Mutations in a minibinder against a Lachnospiraceae nucleoside deaminase

Target, nucleoside deaminase from Lachnospiraceae: MTEKMMNKVMLECIRIARQNMDDDQYPIGAIITDDRGKIISSSRSSLRKELDPTNHPEIAAIRKASKILKRRKLKKCYLFTTLEPCPMCTSAAIWACMEGIVYGASQEEAIKFVEEYPEHKLSWRQIPITADYIISKSGAKIKLFGGIQKKLCQGLFK

Starting minibinder: QRLRDLIDAALAYGESLIDEEGGEAFLDELADLMNSPDATREDYERLVRRYEERYGIPAEEAAEEARRRLRQR

In silico complex, binder last:
Amino acid sequence: MTEKMMNKVMLECIRIARQNMDDDQYPIGAIITDDRGKIISSSRSSLRKELDPTNHPEIAAIRKASKILKRRKLKKCYLFTTLEPCPMCTSAAIWACMEGIVYGASQEEAIKFVEEYPEHKLSWRQIPITADYIISKSGAKIKLFGGIQKKLCQGLFK
Amino acid sequence: QRLRDLIDAALAYGESLIDEEGGEAFLDELADLMNSPDATREDYERLVRRYEERYGIPAEEAAEEARRRLRQR
């Protein structure tokens, strides 16, 4: 997985997330790839529509990838997401034995956005536990790459 | 014509430039426009045209590819 590949896949994540911009859904996109950047599955947030508090785009993408690959362990697969995964989604990637996580905007940046724009229609609520912290405590050897296309991903908050 | 469609086409164009030397500057400039409350359709068109002239890579082909990917989901 090269940096150029990470950038290309993140741009597709962003396009997926942008499909939610007027739909009263969080503009968050997720993609599962193999170790060469080939897309296996994708999802965008439907949390506010599906009435399922666990239906994050990362979770949906992981479940789709498992069905497509017909296996529970997603070894040599990467999770791409436009926003740093929450503790639930980070742990899901760990349970799936994924090779790495690639994210754009950080949890901290979402918190700062909420502080600056408290009247925004989407709360962007965060559980303030970072993906790095979860991984460090888990003993998993999952790779973590943050800030990929960060500025473009930050634009999704608005 | 929606500004959203123009931005999506610009994102697709930026993907085509990742393999070009200096092409990441396009994505940085695009991000600056997307984060600006005052950015207009003309601003995006001017950005895309400048890079089309520099690299000789037509943005229309990138936009068509992006629409095709969205339909094949």
């Amino acid at each position: 997985m090269t940096e150029k590949m990470m950038n290309k896949v993140m741009l597709e994540c962003i396009r997926i997330a942008r499909q939610n911009m007027d739909d009263d859904q969080y503009p968050i996109g997720a993609i599962i790839t193999d170790d060469r950047g080939k897309i296996i599955s994708s999802s965008r947030s439907s949390l506010r529509k599906e009435l399922d508090p666990t239906n994050h785009p990362e979770i949906a993408a992981i479940r789709k990838a498992s069905k497509i690959l017909k296996r529970r362990k997603l070894k040599k697969c990467y999770l791409f997401t436009t926003l740093e995964p929450c503790p639930m989604c980070t742990s899901a990637a760990i349970w799936a034995c994924m090779e790495g996580i690639v994210y754009g905007a950080s949890q901290e940046e979402a918190i700062k956005f909420v502080e600056e724009y408290p009247e925004h229609k989407l709360s962007w609520r965060q559980i303030p536990i970072t993906a790095d912290y979860i991984i460090s405590k888990s003993g998993a050897k999952i790779k973590l790459f943050g800030g990929i296309q960060k500025k473009l991903c930050q634009g999704l908050f608005k | 014509q929606r500004l959203r469609d123009l931005i999506d086409a610009a994102l697709a164009y930026g993907e085509s430039l990742i393999d070009e030397e200096g092409g990441e500057a396009f994505l940085d400039e695009l991000a600056d426009l997307m984060n600006s409350p005052d950015a207009t359709r003309e601003d995006y068109e001017r950005l895309v045209r400048r890079y089309e002239e520099r690299y000789g890579i037509p943005a229309e082909e990138a936009a068509e590819e992006a629409r095709r990917r969205l339909r094949q989901r």

Every complex described here was a computed model, and every binding outcome was a prediction rather than a measurement.

The first mutant combined Arg4Tyr and Ala31Leu, and it underperformed the starting design in silico by a wide margin. In the binder's first helix, Arg4 had formed a salt bridge with target Asp22 and a backbone hydrogen bond to target Arg18. In its second helix, Ala31 had rested against target Lys151 and Leu152. The mutant could not be placed reliably on the target, so the lost charge and crowding by leucine both remained possible causes.

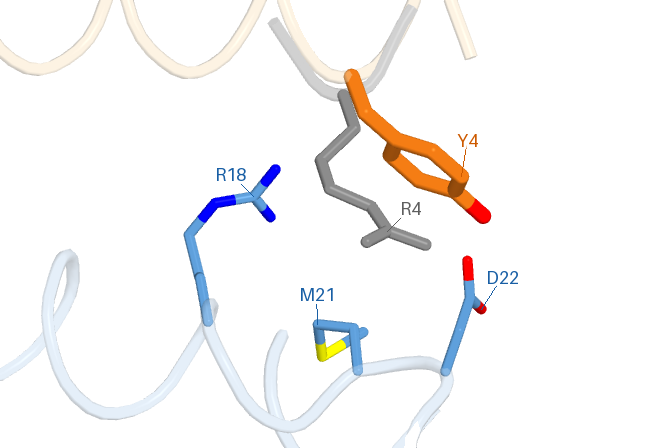
Arg4Tyr overlaid on the earlier pose, with the old side chain in gray, the new one in orange, and target Arg18, Met21 and Asp22 in blue. Here and below, any dashes link polar atoms that lie close in one sampled model; a bond that most other predictions lack is treated as absent in the text.

Asp28Glu performed about the same as the starting design and was not kept. In the second helix, binder Asp28 had only grazed target Lys151, whereas the longer glutamate lay against it and formed a salt bridge. The new ion pair brought no clear predicted benefit.

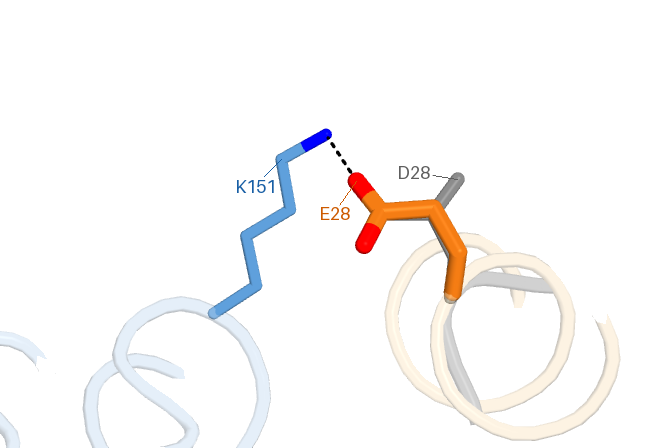
Asp28Glu beside target Lys151.

Asp5Glu with Ile18Val was disfavored by the calculation relative to the starting design. Binder position 5 had no persistent target contact with either side chain. Ile18, at the end of the first helix, had touched target Lys4, Asn7 and Lys8, while valine here reached only Lys8. Binder Met34 also lost contact with target Leu152, and neither mutation could be blamed individually.

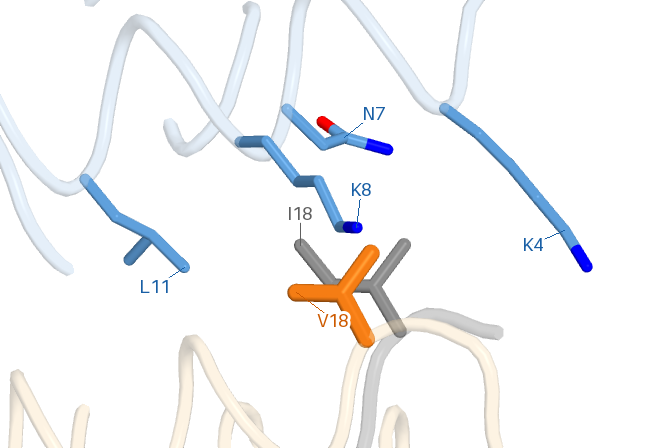
Ile18Val with target Lys4, Asn7, Lys8 and Leu11.

Ile18Asn underperformed the starting design in silico. Asparagine gave up the isoleucine's contacts, and the salt bridges from binder Asp19 to target Lys8 and from binder Arg69 to target Glu12 disappeared, although some contacts formed elsewhere. This suggested that position 18 needed a nonpolar side chain to lie along the hydrocarbon stems of the target's lysines.

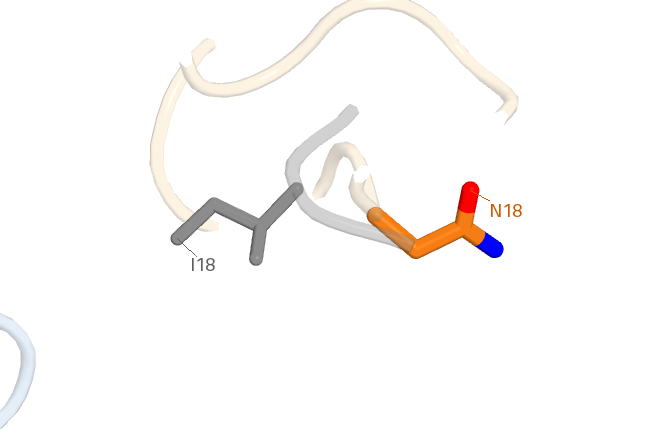
Ile18Asn with the old binder overlaid on the new pose and no target residue near enough to draw.

Leu11Glu and Asp28Trp together were strongly disfavored against the starting design. Binder Leu11 had nestled among target Ile14, Arg15 and Leu152, and the mutant had no dependable modeled placement. Burying a carboxylate in that largely nonpolar patch would probably be costly, though a bulky tryptophan near target Lys151 could also have contributed.

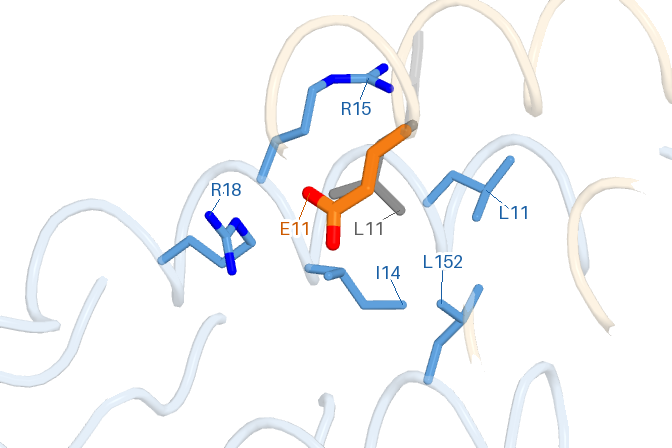
Leu11Glu overlaid on the earlier pose, among target Leu11, Ile14, Arg15, Arg18 and Leu152.

Arg2Gln left the prediction essentially unchanged. Neither side chain, in the loop at the binder's amino terminus, engaged the target consistently. A salt bridge appeared between binder Arg73 and target Glu12, but the starting design remained the best design so far.

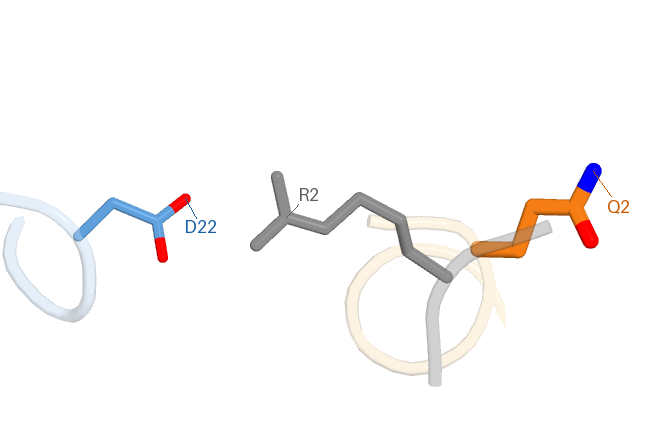
Arg2Gln near target Asp22.

The next mutant carried Glu15Pro and Asn35Asp, and it greatly underperformed the starting design in silico. Binder Glu15 had touched target Lys8 and Leu11 and paired with target Arg15, while binder Asn35 had hydrogen-bonded to the backbone of target Lys151. No reliable complex emerged. Proline may have disrupted the first helix, and aspartate lacks the amide with which asparagine donates hydrogen bonds.

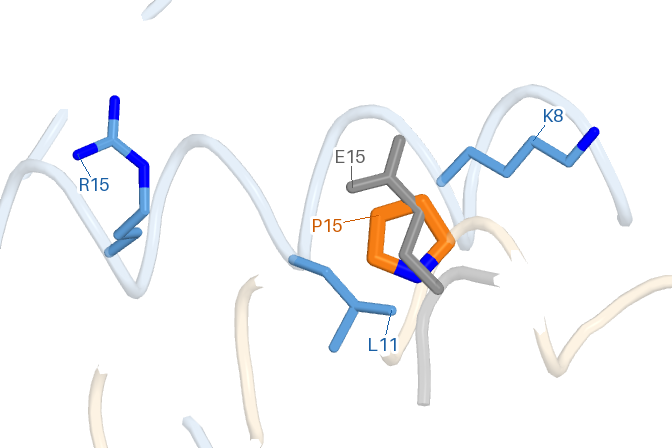
Glu15Pro with target Lys8, Leu11 and Arg15.

Arg4Ser with Asp19His came out level with the starting design and was set aside. Serine lost the salt bridge to target Asp22, but kept the backbone hydrogen bond to target Arg18 and also bonded to it through its side chain. In the loop after the first helix, histidine traded a salt bridge with target Lys8 for contact with target Lys4, and neighboring binder Ile18 lost its contacts. Gains and losses may have canceled.

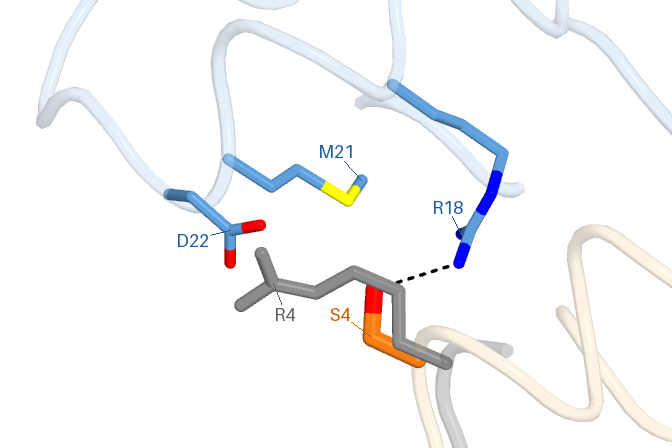
Arg4Ser with target Arg18, Met21 and Asp22.

Arg4Ser with Arg71Tyr outperformed the starting design in silico by a large margin and became the best design so far. Serine again hydrogen-bonded to target Arg18. In the binder's fourth helix, Arg71 had made no lasting contact, whereas tyrosine lay against target Glu12 and Ile39 and hydrogen-bonded to Glu12, a plausible fit for a ring with a polar tip. Binder Arg67 replaced Arg69 as the salt-bridge partner of target Glu12, and binder Leu70 gained contact with target Lys8. A better-seated fourth helix could explain the gain, but neither mutation was tested alone.

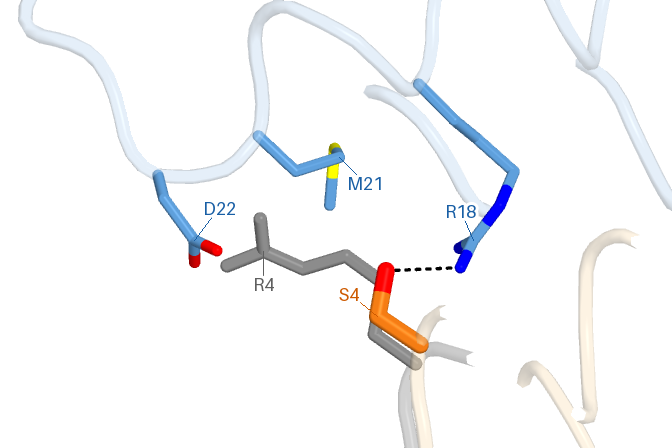
Arg4Ser beside target Arg18, Met21 and Asp22.

Ile7Leu with Asp28Glu was disfavored relative to the best design so far. Leucine in the first helix touched target Arg18, as isoleucine had. Binder Glu28 paired with target Lys151 while binder Asp32 lost its own salt bridge to that lysine, so the acids seemed to compete for one partner. These contacts did not clearly explain the decline.

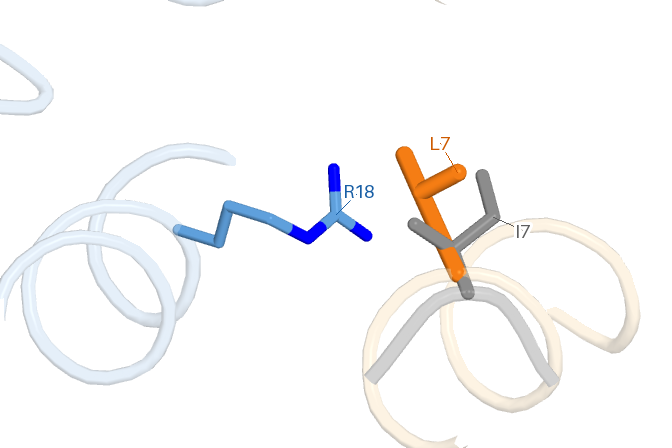
Ile7Leu against target Arg18.

Asp28Glu with Tyr71Asp fell far below the best design so far in the calculation. Binder Glu28 again bridged to target Lys151, but Asp71 lost the tyrosine's hold on target Glu12 and Ile39, and binder Arg67 lost its salt bridge to Glu12. Asp28Glu alone had been neutral in the starting design, which pointed tentatively to position 71, where a short acid offered little nonpolar surface and might have repelled target Glu12.

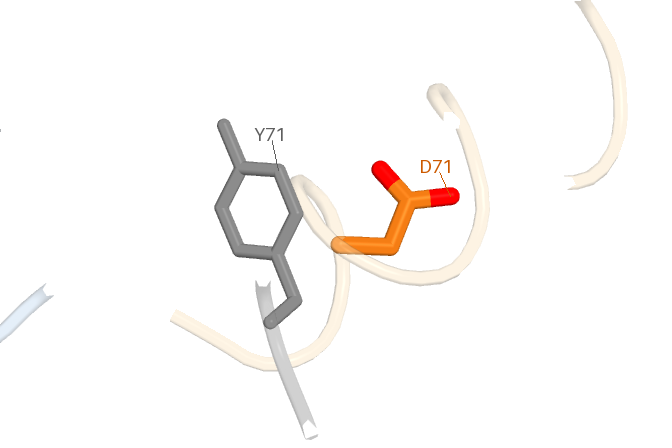
Tyr71Asp with the old binder overlaid on the new pose and no target residue close enough to show.

Leu70Met underperformed the best design so far in silico. Binder Leu70 had touched target Lys8 and Ile39 and shared a backbone-to-backbone hydrogen bond with Ile39. Methionine also reached target Val9 and Glu12, but that bond was lost, as was the backbone bond from binder Asn35 to target Lys158. The longer, more flexible side chain may have broadened contact at the expense of backbone alignment.

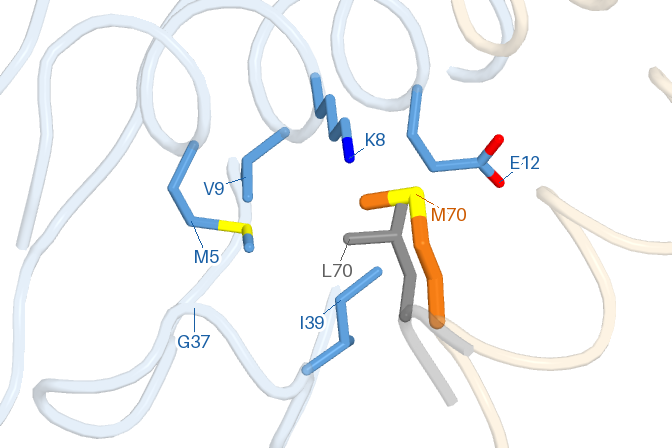
Leu70Met among target Met5, Lys8, Val9, Glu12, Gly37 and Ile39.

Ile18Val, now on its own, was favored by the calculation and joined Ser4 and Tyr71 in the best design so far. This time valine retained contact with target Lys4, Asn7 and Lys8. Along the same helix, binder Asp8 gained a backbone hydrogen bond to target Arg15, and binder Ala12 came against that arginine. The smaller nonpolar side chain may have let the helix settle differently. Its earlier result could have reflected the accompanying Asp5Glu or the absence of Ser4 and Tyr71.

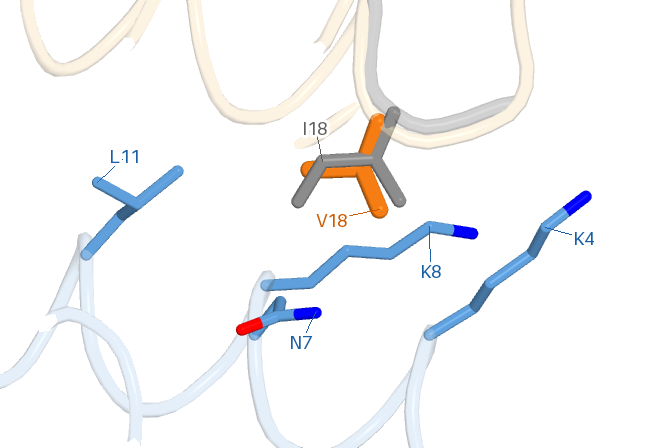
Ile18Val beside target Lys4, Asn7, Lys8 and Leu11.

Glu15Ile with Met34His greatly outperformed the best design so far in silico, and both were carried forward. Binder Glu15 had hydrogen-bonded to the backbone of target Glu12 but sat close to its negative charge. Isoleucine removed that likely repulsion and lay against target Lys8, Leu11 and Glu12. In the second helix, His34 kept methionine's contact with target Leu152, hydrogen-bonded to its backbone, touched target Gly155 and Leu156, and made a backbone hydrogen bond to target Lys158. Binder Asn35 also gained a bond to the backbone of target Gly155. Either site, or both, could have driven the improvement.

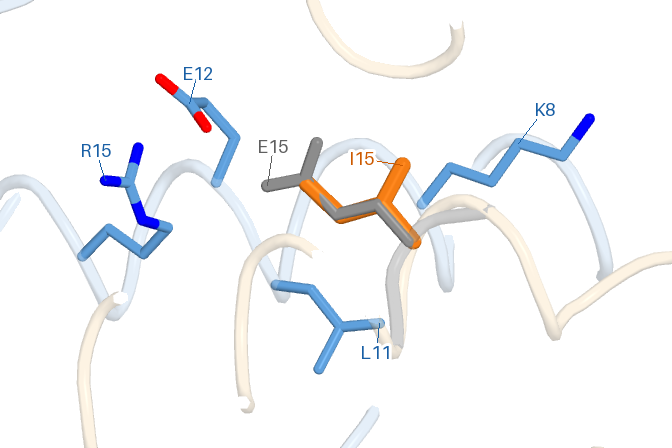
Glu15Ile with target Lys8, Leu11, Glu12 and Arg15.

Leu11Val with Leu30Lys was heavily disfavored against this new best design. Both binder leucines had touched target Leu152, and Leu11 had also met target Ile14 and Arg15. The mutant found no convincing position on the target, perhaps because shortening one side chain and charging the other undermined a shared hydrophobic cluster.

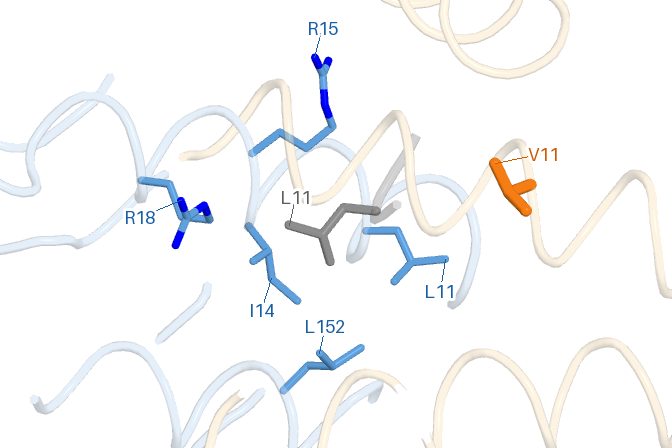
Leu11Val overlaid on the earlier pose, with target Leu11, Ile14, Arg15, Arg18 and Leu152.

A mutant bearing Asp8Trp and Arg67Tyr underperformed the best design so far by a large margin in silico. Binder Asp8 had formed a salt bridge with target Arg18, and binder Arg67 with target Glu12. Replacing both charges with bulky rings plausibly cost those pairings, but the modeled complex was too uncertain to show new contacts.

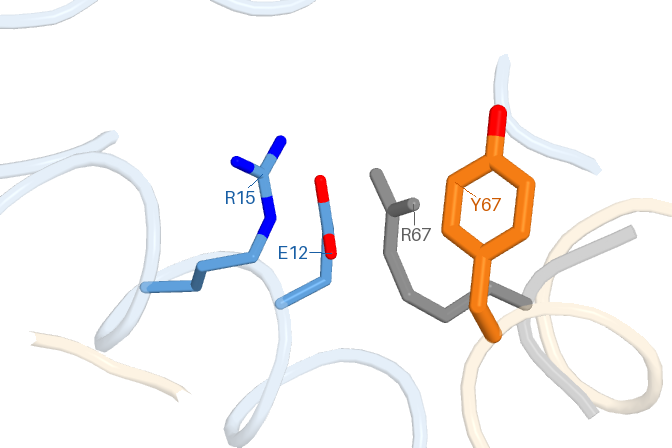
Arg67Tyr with target Glu12 and Arg15.

For Ala31Lys with Leu70Asp, the calculation strongly favored the best design so far over the mutant. Binder Ala31 had sat against target Lys151 and Leu152, and binder Leu70 against target Lys8 and Ile39. No trustworthy placement was obtained. Both mutations put charge where nonpolar side chains had fitted, and the new lysine might also have repelled target Lys151.

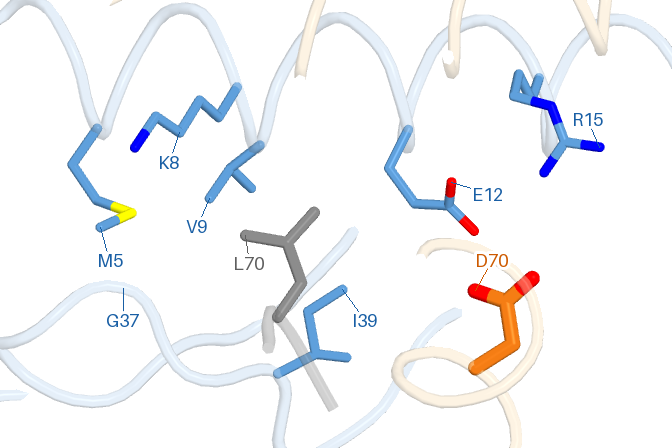
Leu70Asp overlaid on the earlier pose, with nearby target residues including Lys8, Val9, Glu12 and Ile39.

Asp19Trp with Arg67Tyr markedly underperformed the best design so far in silico. Tryptophan exchanged the salt bridge to target Lys8 for contact with target Lys4 and Met5. Tyrosine stayed against target Glu12 and Arg15, with a hydrogen bond to Glu12 in place of the salt bridge. The rings apparently did not make up for the lost ion pairs, although their separate effects were unresolved.

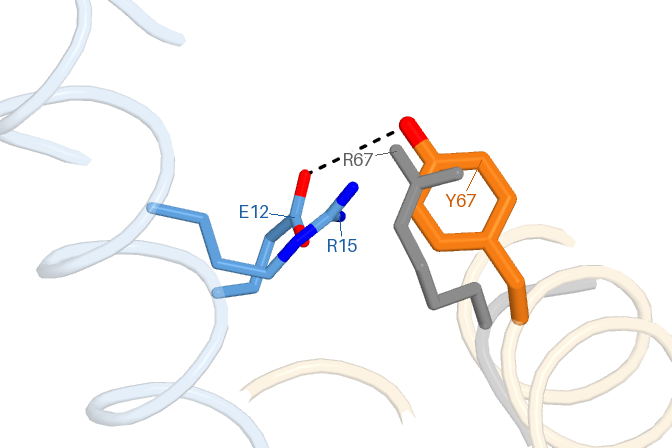
Arg67Tyr beside target Glu12 and Arg15.

The best design overall carried Arg4Ser, Glu15Ile, Ile18Val, Met34His and Arg71Tyr. It far outperformed the starting design in silico, and its interface was predicted with confidence.

Final minibinder: QRLSDLIDAALAYGISLVDEEGGEAFLDELADLHNSPDATREDYERLVRRYEERYGIPAEEAAEEARRRLYQR

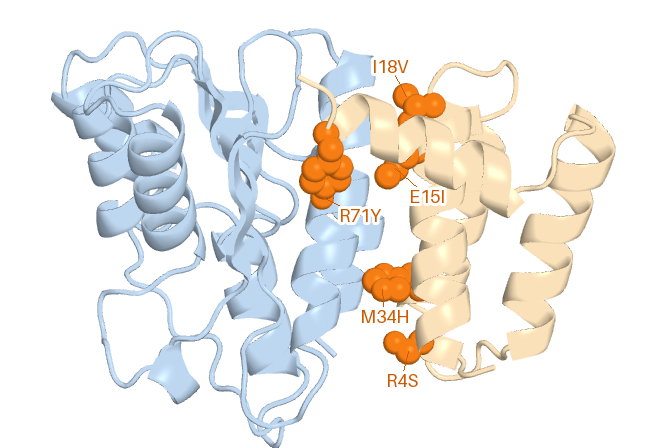
The whole final complex, with the target in pale blue, the binder in pale orange, and side chains that differ from the start as orange spheres.

The predictions favored a binder with a nonpolar center. Binder Leu11, Leu30 and Ala31 gathered around target Leu152, binder Ile15 and Leu27 covered target Leu11, and a compact valine at position 18 lay along target Lys4, Asn7 and Lys8. In the fourth helix, the preferred design set leucine at position 70 and tyrosine at position 71 against target Ile39. Around this center it used hydrogen-bonding side chains, with binder Ser4 meeting target Arg18 and binder His34 and Asn35 meeting the target backbone between Lys151 and Gly155. It also kept complementary charges, pairing binder Asp8, Asp19 and Arg67 with target Arg18, Lys8 and Glu12, respectively.

The calculations disfavored asparagine at binder position 18 and methionine at position 70. With less certainty about each mutation, because they came in pairs, they also argued against charges at positions 11, 30, 31 and 70, a shorter side chain at 11, an acid at 71, proline in the first helix, and aromatic rings at 4, 8, 19 and 67. Extra contacts alone did not ensure better predicted binding, and the favored designs added them while preserving the nonpolar center and the charge pairing with target Lys8, Glu12 and Arg18.